The starting design is an 82-residue minibinder that lays its third and fourth helices against a largely helical face of its target, a DUF4157 domain-containing protein from Methylotenera.

Target: MAVERPLTQTEQQLFSPYFKAHTLKIVRIIEGYVPFWLFQRMSGVVVGHRIYLRVPLKPLHADLLYSAANIELLAHELTHVEQYLSGMTILKYLWASRCGYQNNPYEIEAYAKGAMVRAAYL

Starting design: SNFKKRYAREMGKDAADFKRLMALGKGEKEIARIHVKKMKEFERELKGDPKLANKTKAMIHLIKKGRPKAVAYIYKEFLKEQ

Backbone model:
């Protein structure tokens, strides 16, 4: 059975300049499982305040630091959590994708924010 | 010279060129090549401005990933901060 967890204190500190404190407190990470009725090829998916990751995140060393790619992925998914908290729904997300995933403004914002957090980490 | 004004003007041209080139069916790789070249012209000045340097690094990363609309998003956020 997959076990959900909150963000660690280190993760919250890492992301605190970029996301609201409320977002970072309520988010839950579910590692090693993605619901089968969602796209199974994805590295992660967000439903509400839950981030489902296909592969568990592994820190680079004992301080729980992540690779730049993992930081980018988490920042991308945290952006979706904030979008849900601000009124995005699954239906609004799907409607926004009607002209393609790359044109979805929710995804455009998430890619942009992921890249910004990654750049600041490096 | 007035570096930030020059940078904002060139990024505004790039945002308009992104939209035009995408409408003409130009590939994301060609668009990325053009923008990486322009970003390198400002590389030395950007070392003295960490916030702008981070935005530039993020935009180059996104160009290489083929995400021009996310690049335009960062550019719009830069303009709001001015």
């Amino acid at each position: 059975m997959a076990v959900e967890r909150p963000l660690t204190q280190t993760e919250q500190q890492l992301f605190s300049p970029y996301f609201k404190a409320h977002t970072l407190k309520i988010v839950r990470i579910i590692e090693g499982y993605v619901p089968f009725w969602l796209f199974q090829r994805m590295s992660g998916v967000v439903v509400g305040h839950r981030i489902y990751l296909r592969v568990p995140l592994k820190p680079l060393h004992a301080d729980l630091l992540y690779s730049a790619a993992n930081i980018e992925l988490l920042a991308h998914e945290l952006t979706h959590v904030e979008q849900y908290l601000s009124g995005m729904t699954i239906l609004k997300y799907l409607w926004a994708s009607r002209c393609g995933y790359q044109n979805n403004p929710y995804e455009i914002e998430a890619y942009a924010k992921g890249a910004m957090v990654r750049a600041a980490y490096l | 010279s007035n570096f930030k004004k020059r940078y904002a003007r060139e990024m505004g041209k790039d945002a308009a060129d992104f939209k035009r080139l995408m409408a003409l069916g130009k590939g994301e790789k060609e668009i990325a090549r053009i923008h990486v070249k322009k970003m390198k012209e400002f590389e030395r000045e950007l070392k003295g401005d960490p916030k702008l340097a981070n935005k530039t690094k993020a935009m180059i990363h996104l160009i290489k990933k083929g995400r021009p609309k996310a690049v335009a998003y960062i550019y719009k956020e830069f303009l709001k901060e001015q």

Every structure and binding outcome here is computed rather than measured.

On binder helix 3, A58 and L62 rest against a patch formed by the target's Y111, A115 and M116, while H61 hydrogen bonds to target E72 and R118, and K65 pairs with that same glutamate. Binder R67 reaches from the connecting loop to target Y111. From helix 4, K69, A70, Y73 and I74 cover the target's surface from N103 to M116. Each trial mutates the working design, meaning the best one so far, and is compared with it.

Problem: Binder A70 sits against the target's Y111 and A112. Does A70L damage the interface?

Solution: Yes, binding likely suffers badly. Leucine keeps Y111 but loses A112, and binder N54, L62 and K69 also give up packing contacts. The larger side chain probably props apart surfaces that alanine lets close.

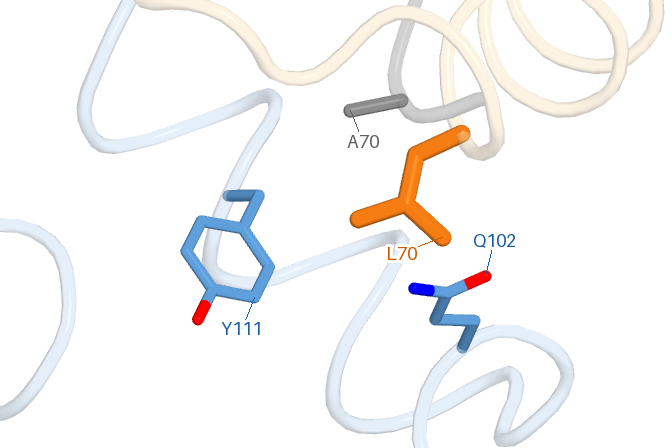
A70L near target Q102 and Y111, with the old binder laid onto the new pose, the old side chain gray, the new one orange and target residues blue. Dashes in these pictures mark polar contacts in a single prediction; some don't hold up in repeat predictions, and the text doesn't count them.

Problem: On binder helix 3, N54 touches target A119, and A58 touches target A115 and M116. Does N54I+A58I leave binding unchanged?

Solution: No, predicted binding drops sharply. I54 has no lasting contact, I58 spreads onto A119, and binder K57 loses both its packing and its backbone hydrogen bond there. A branched side chain at 58 may crowd the helices, though either mutation could contribute.

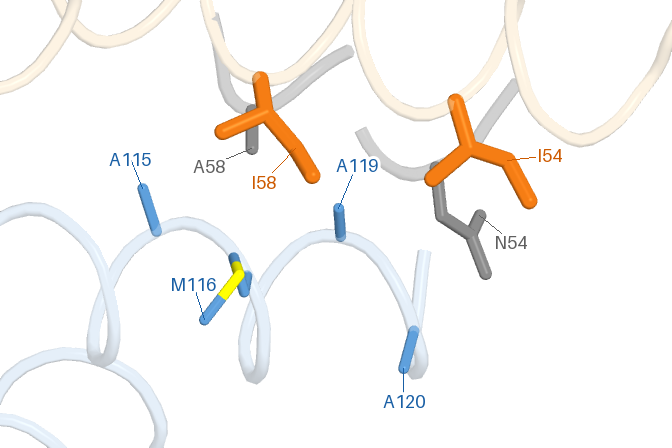
N54I+A58I with target A115, M116, A119 and A120.

Problem: Binder K55 leans on target M116 from helix 3, while I74 meets target A112 and M116 from helix 4. Would K55Y+I74L outcompete the working design?

Solution: Plausibly not; they are predicted to be evenly matched. Both replacements keep the same partners, although binder A70 slips off target Y111. Leucine presumably supplies much the same nonpolar bulk as isoleucine.

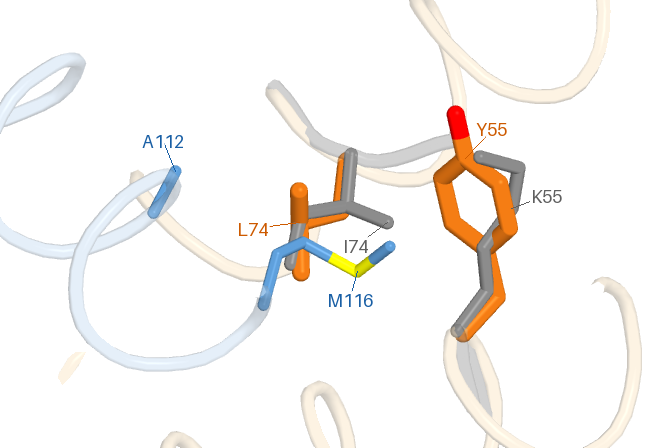
K55Y+I74L beside target A112 and M116.

Problem: In the binder's loop, R67 lies against target Y111 and hydrogen bonds to it. Does R67L make a better or a worse binder?

Solution: A far worse one, by prediction. The variant cannot be placed reliably on the target, so its contacts are unknown. Leucine lacks arginine's reach and polar tip, which may both help in meeting the tyrosine.

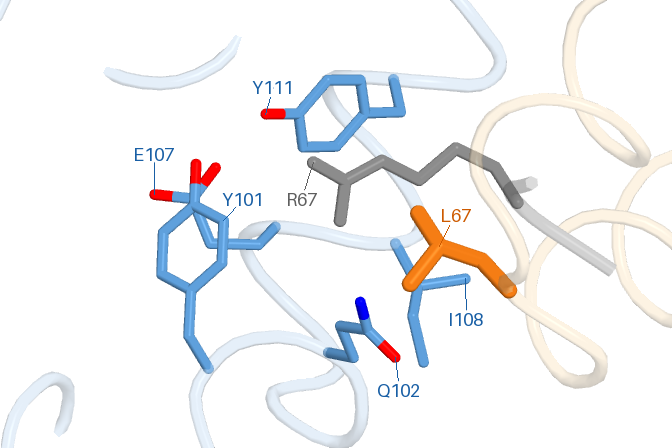
R67L laid onto the earlier design's pose, near target Q102, I108 and Y111.

Problem: Binder K55 rests on target M116. Would K55L make the binder better?

Solution: Probably not; modelled binding looks unchanged. Leucine only grazes the methionine. Together with the tolerated tyrosine, this suggests that little depends on position 55.

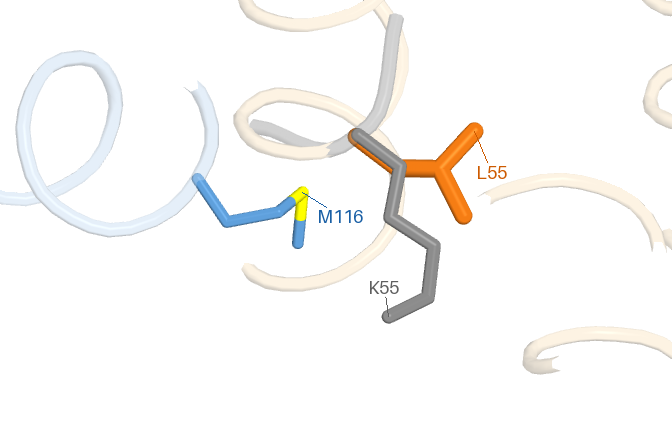
K55L next to target M116.

Problem: Binder K65 forms a salt bridge with target E72, and nearby R67 holds target Y111. Does K65I+R67P harm the interface?

Solution: Yes, binding is expected to suffer greatly, and no dependable arrangement of the complex emerges. Removing both positive side chains and constraining the loop with proline could each be costly.

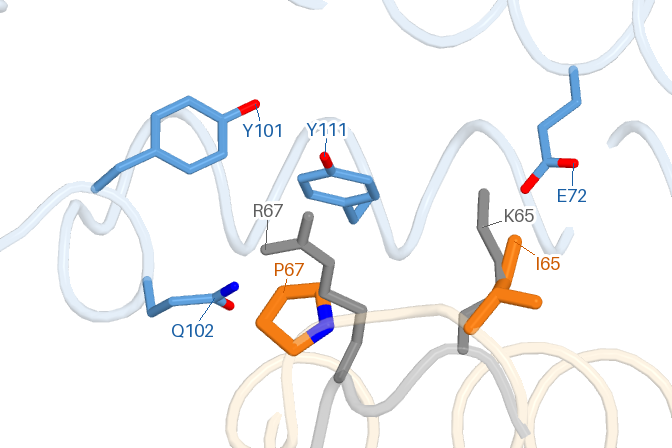
K65I+R67P with target E72, Y101, Q102 and Y111.

Problem: Binder A15 in helix 1 and P50 in helix 3 make no sustained contact with the target. Does A15V+P50K leave binding as it is?

Solution: No, predicted binding goes up, and both mutations enter the working design. Neither new residue engages the target, so contacts do not explain the gain. An effect on the binder's own fold is possible, from either mutation or both.

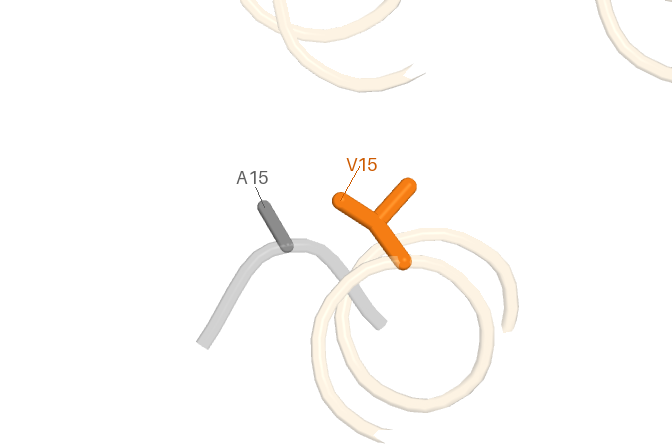
A15V, with no target residue close enough to draw.

Problem: Binder L62 nestles against target Y111 and A115, and R67 bonds to the same tyrosine. Would L62P+R67V outcompete the working design?

Solution: No, it is predicted to lose by a wide margin, with its position on the target unresolved. Proline tends to disrupt a helix, and valine cannot reproduce arginine's interactions, so both are suspects.

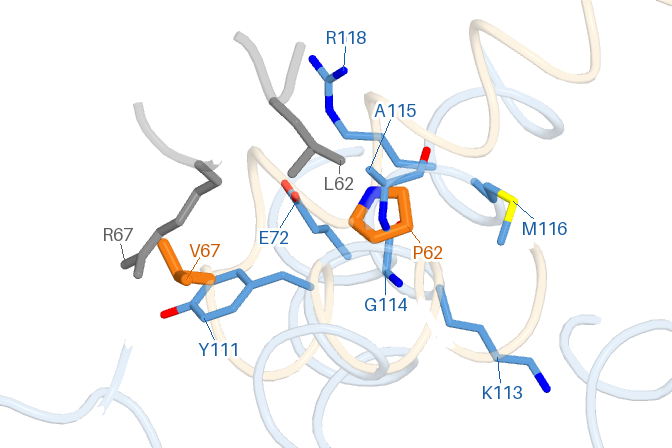
L62P+R67V laid onto the earlier design's pose, facing target E72, Y111, A115 and M116.

Problem: Binder R67 offers target Y111 both packing and a hydrogen bond. Does R67P alone give a better or a worse binder?

Solution: A much worse one in the prediction, again without a trustworthy placement. Proline here is damaging even with binder K65 and L62 intact. Since leucine also fares badly, losing arginine is the simplest shared explanation.

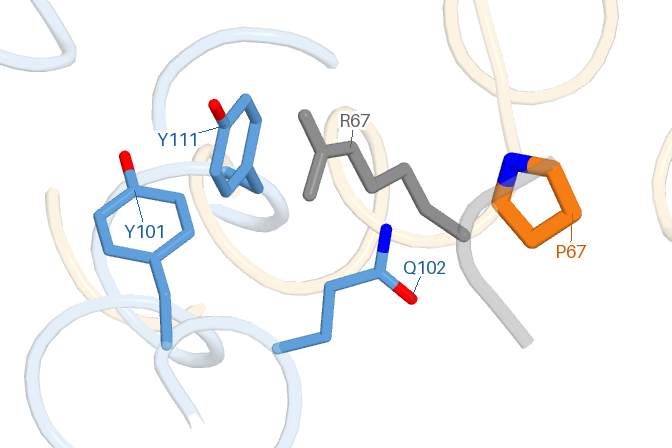
R67P laid onto the earlier design's pose, near target Y101, Q102 and Y111.

Problem: Binder K57 touches target A119 and hydrogen bonds to its backbone, while L62 meets target Y111 and A115. Would K57R+L62F improve the binder?

Solution: Probably not; computed binding looks far worse. The complex is too uncertain for its contacts to be read. Arginine preserves the charge, so the bulky phenylalanine ring is a tempting explanation, but neither mutation is tested alone.

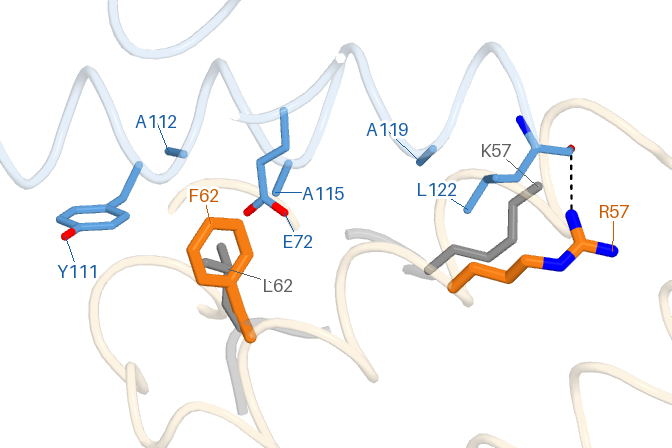
K57R+L62F with target Y111, A115, A119 and L122.

Problem: Binder F42 lies in helix 2, without a steady partner on the target. Does F42Y damage the interface?

Solution: No, it likely benefits binding, and it joins A15V and P50K in the working design. Y42 also stays off the target, and binder N54 loses its packing against target A119. These contacts do not account for the gain; the added hydroxyl may act within the binder.

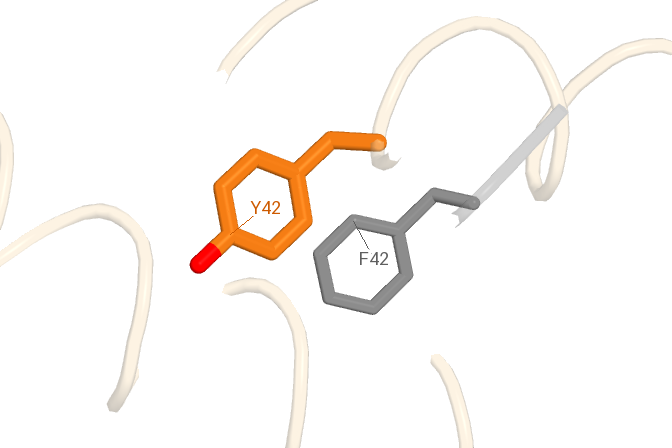
F42Y, with the old binder laid onto the new pose and no target residue near enough to draw.

Problem: Binder N54 now only brushes target A119 and A120. Does N54S leave binding unchanged?

Solution: Yes, predicted binding is about the same. Serine skims the same alanines, and one small polar residue seems as good as another at this edge. The working design keeps asparagine.

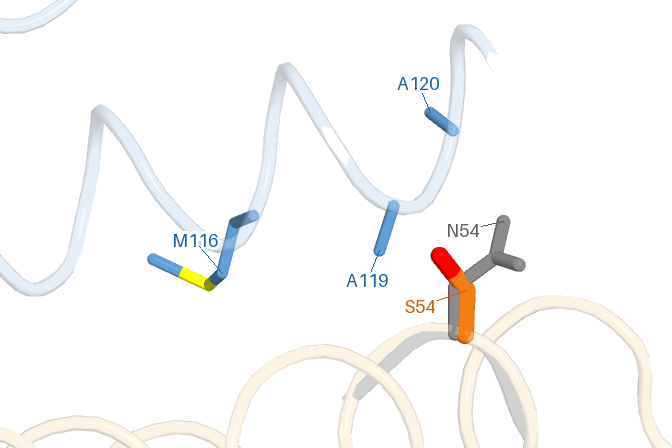
N54S beside target M116, A119 and A120.

Problem: Binder K57 rests on target A119, and I74 on target A112 and M116. Would K57L+I74W outcompete the working design?

Solution: No, it is expected to lose heavily. L57 hardly reaches A119, while W74 keeps both partners and adds a hydrogen bond to the backbone of A112. Tryptophan's bulk or the loss of lysine may outweigh that bond, a reminder that an added contact need not mean a better design.

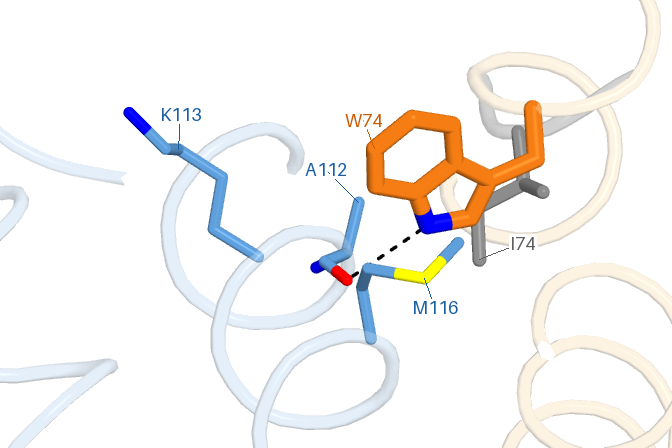
I74W with target A112, K113 and M116.

Problem: Binder K65, at the end of helix 3, pairs its charge with target E72. Does K65H make a better or a worse binder?

Solution: A far worse one, as modelled, with no reliable docking position. Histidine is shorter than lysine and mostly uncharged at neutral pH, so it probably suits the glutamate poorly. Its ring may also fit awkwardly.

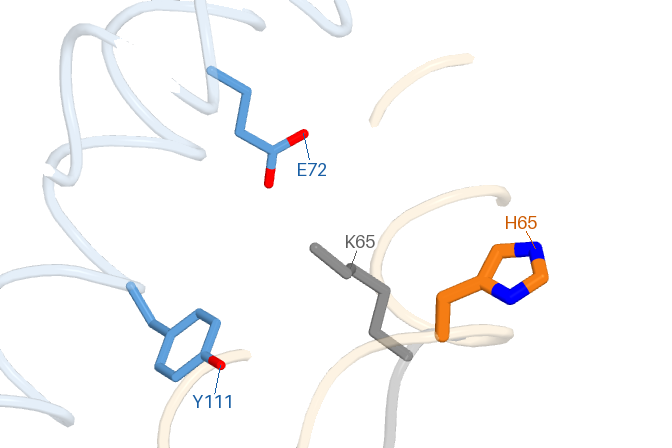
K65H near target E72 and Y111.

Problem: Binder A58 faces target A115 and M116, while K69 lies along target N103 and I108 and hydrogen bonds to the asparagine. Would A58F+K69T make the binder better?

Solution: Probably not; predicted binding is far weaker, and the binder's placement is uncertain. Phenylalanine may be too large for the alanine's space, and threonine may be too short to reach N103.

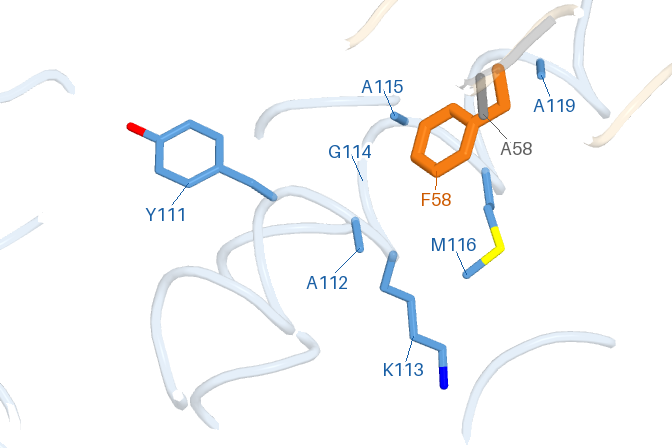
A58F laid onto the earlier design's pose, among target A112, A115, M116 and A119.

Problem: With binder A58 against target A115 and M116, and K69 against target N103 and I108, does A58Y+K69Y hurt the interface?

Solution: Yes, binding likely suffers severely. No convincing bound arrangement is found here either. Another ring at 58 fits the idea of crowding, though the mutation at 69 prevents a firm assignment.

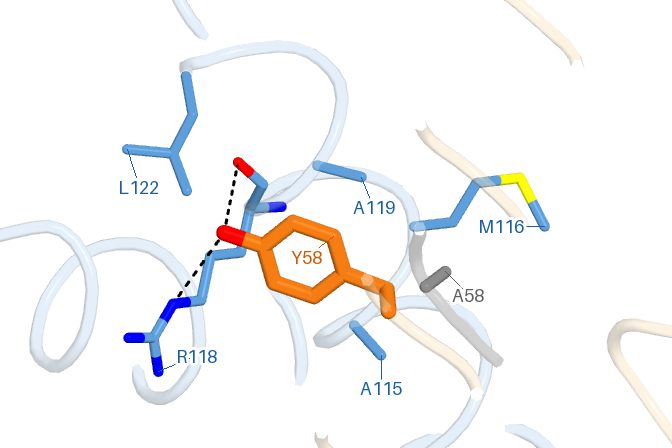
A58Y with target A115, M116, R118 and A119.

Problem: Binder L62 makes nonpolar contact with target Y111 and A115. Does L62Q leave binding unchanged?

Solution: Yes, computed binding holds roughly level, and the working design keeps leucine. Glutamine retains A115 and hydrogen bonds to the backbone of Y111. Binder N54 and E77 gain contact with target A119 and M116, respectively, while the binder's K65 salt bridge and R67 hydrogen bond disappear. Gains may offset losses, which suggests that those bonds alone do not explain the sensitivity of positions 65 and 67.

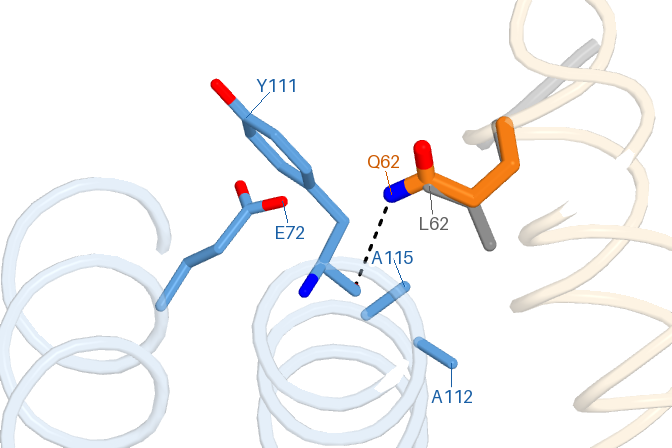
L62Q beside target E72, Y111, A112 and A115.

Problem: Binder A58 sets its methyl group against target A115 and M116. Would A58V alone outcompete the working design?

Solution: No, the prediction is that it would lose. Valine keeps both partners, but binder K57 leaves target A119 and binder A70 leaves target A112. Even modest extra bulk here appears to lift neighboring residues off the target.

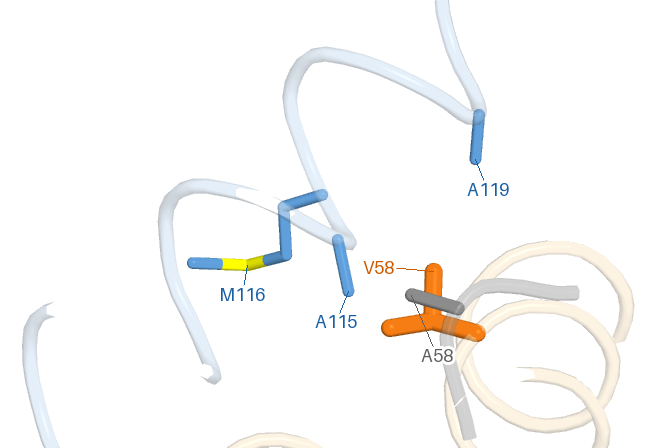
A58V with target A115, M116 and A119.

Problem: Binder A58 contacts target A115 and M116, and K69 contacts target N103 and I108. Does A58L+K69Q yield a better or a worse binder?

Solution: A far worse one, by prediction. L58 keeps its partners, and Q69 retains I108 and the N103 hydrogen bond while adding target Q102. Binder K65 gains target Y111, but binder K57, A70 and Y73 lose target A119, A112 and E109, respectively. The resemblance to A58V points toward crowding at 58, without clearing K69Q.

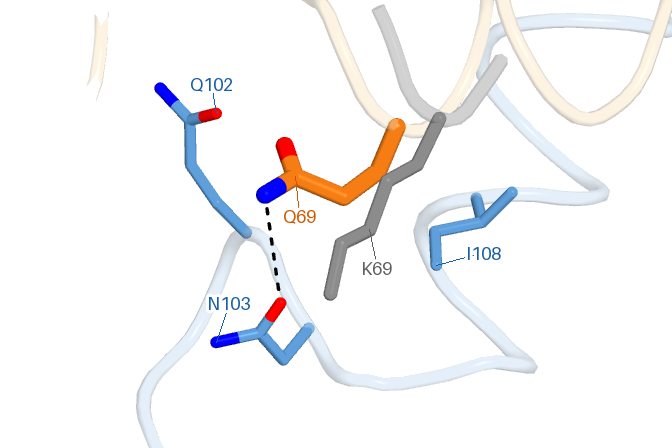
K69Q near target Q102, N103 and I108.

The best design overall is A15V+F42Y+P50K, which has a confidently modelled interface and is predicted to bind far better than the start.

Final design: SNFKKRYAREMGKDVADFKRLMALGKGEKEIARIHVKKMKEYERELKGDKKLANKTKAMIHLIKKGRPKAVAYIYKEFLKEQ

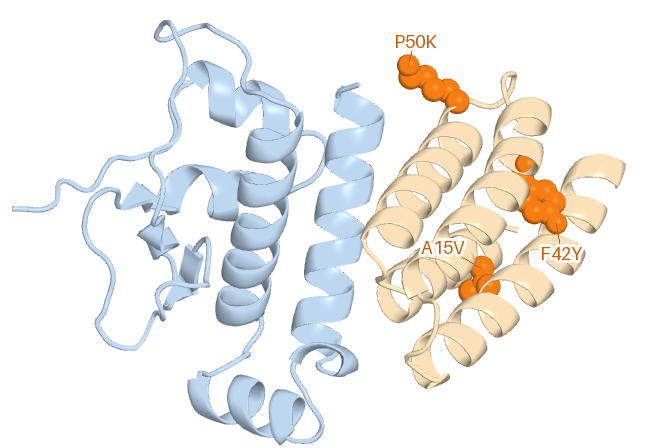
The whole final complex, with the target pale blue, the binder pale orange and the side chains of A15V, F42Y and P50K as orange spheres.

Against this target, the predictions favor a close fit of binder helices 3 and 4 along the helix bearing target Y111, A112, A115, M116 and A119. Alanine is preferred at binder positions 58 and 70, where every variant with a larger residue fares worse. Medium-sized side chains suit their neighbors: leucine or glutamine at 62, and isoleucine or leucine at 74. Aromatic rings at those sites, and proline at 62, deserve caution, although they appear only in paired mutations.

Around that center, the predictions favor long, positive side chains, with binder K65 facing target E72 and binder R67 on target Y111. Shorter replacements there are best avoided. Binder K57 on target A119 and K69 on target N103 are sensible to retain, though neither is varied alone. Binder H61, bonded to target E72 and R118, and Y73, covering target I108, E109 and A112, also carry the interface but go untested. Binder positions 54 and 55 look more forgiving. Finally, the predictions favor leaving the contact face intact and supporting it from elsewhere in the binder, with Y42 and the pair V15 and K50.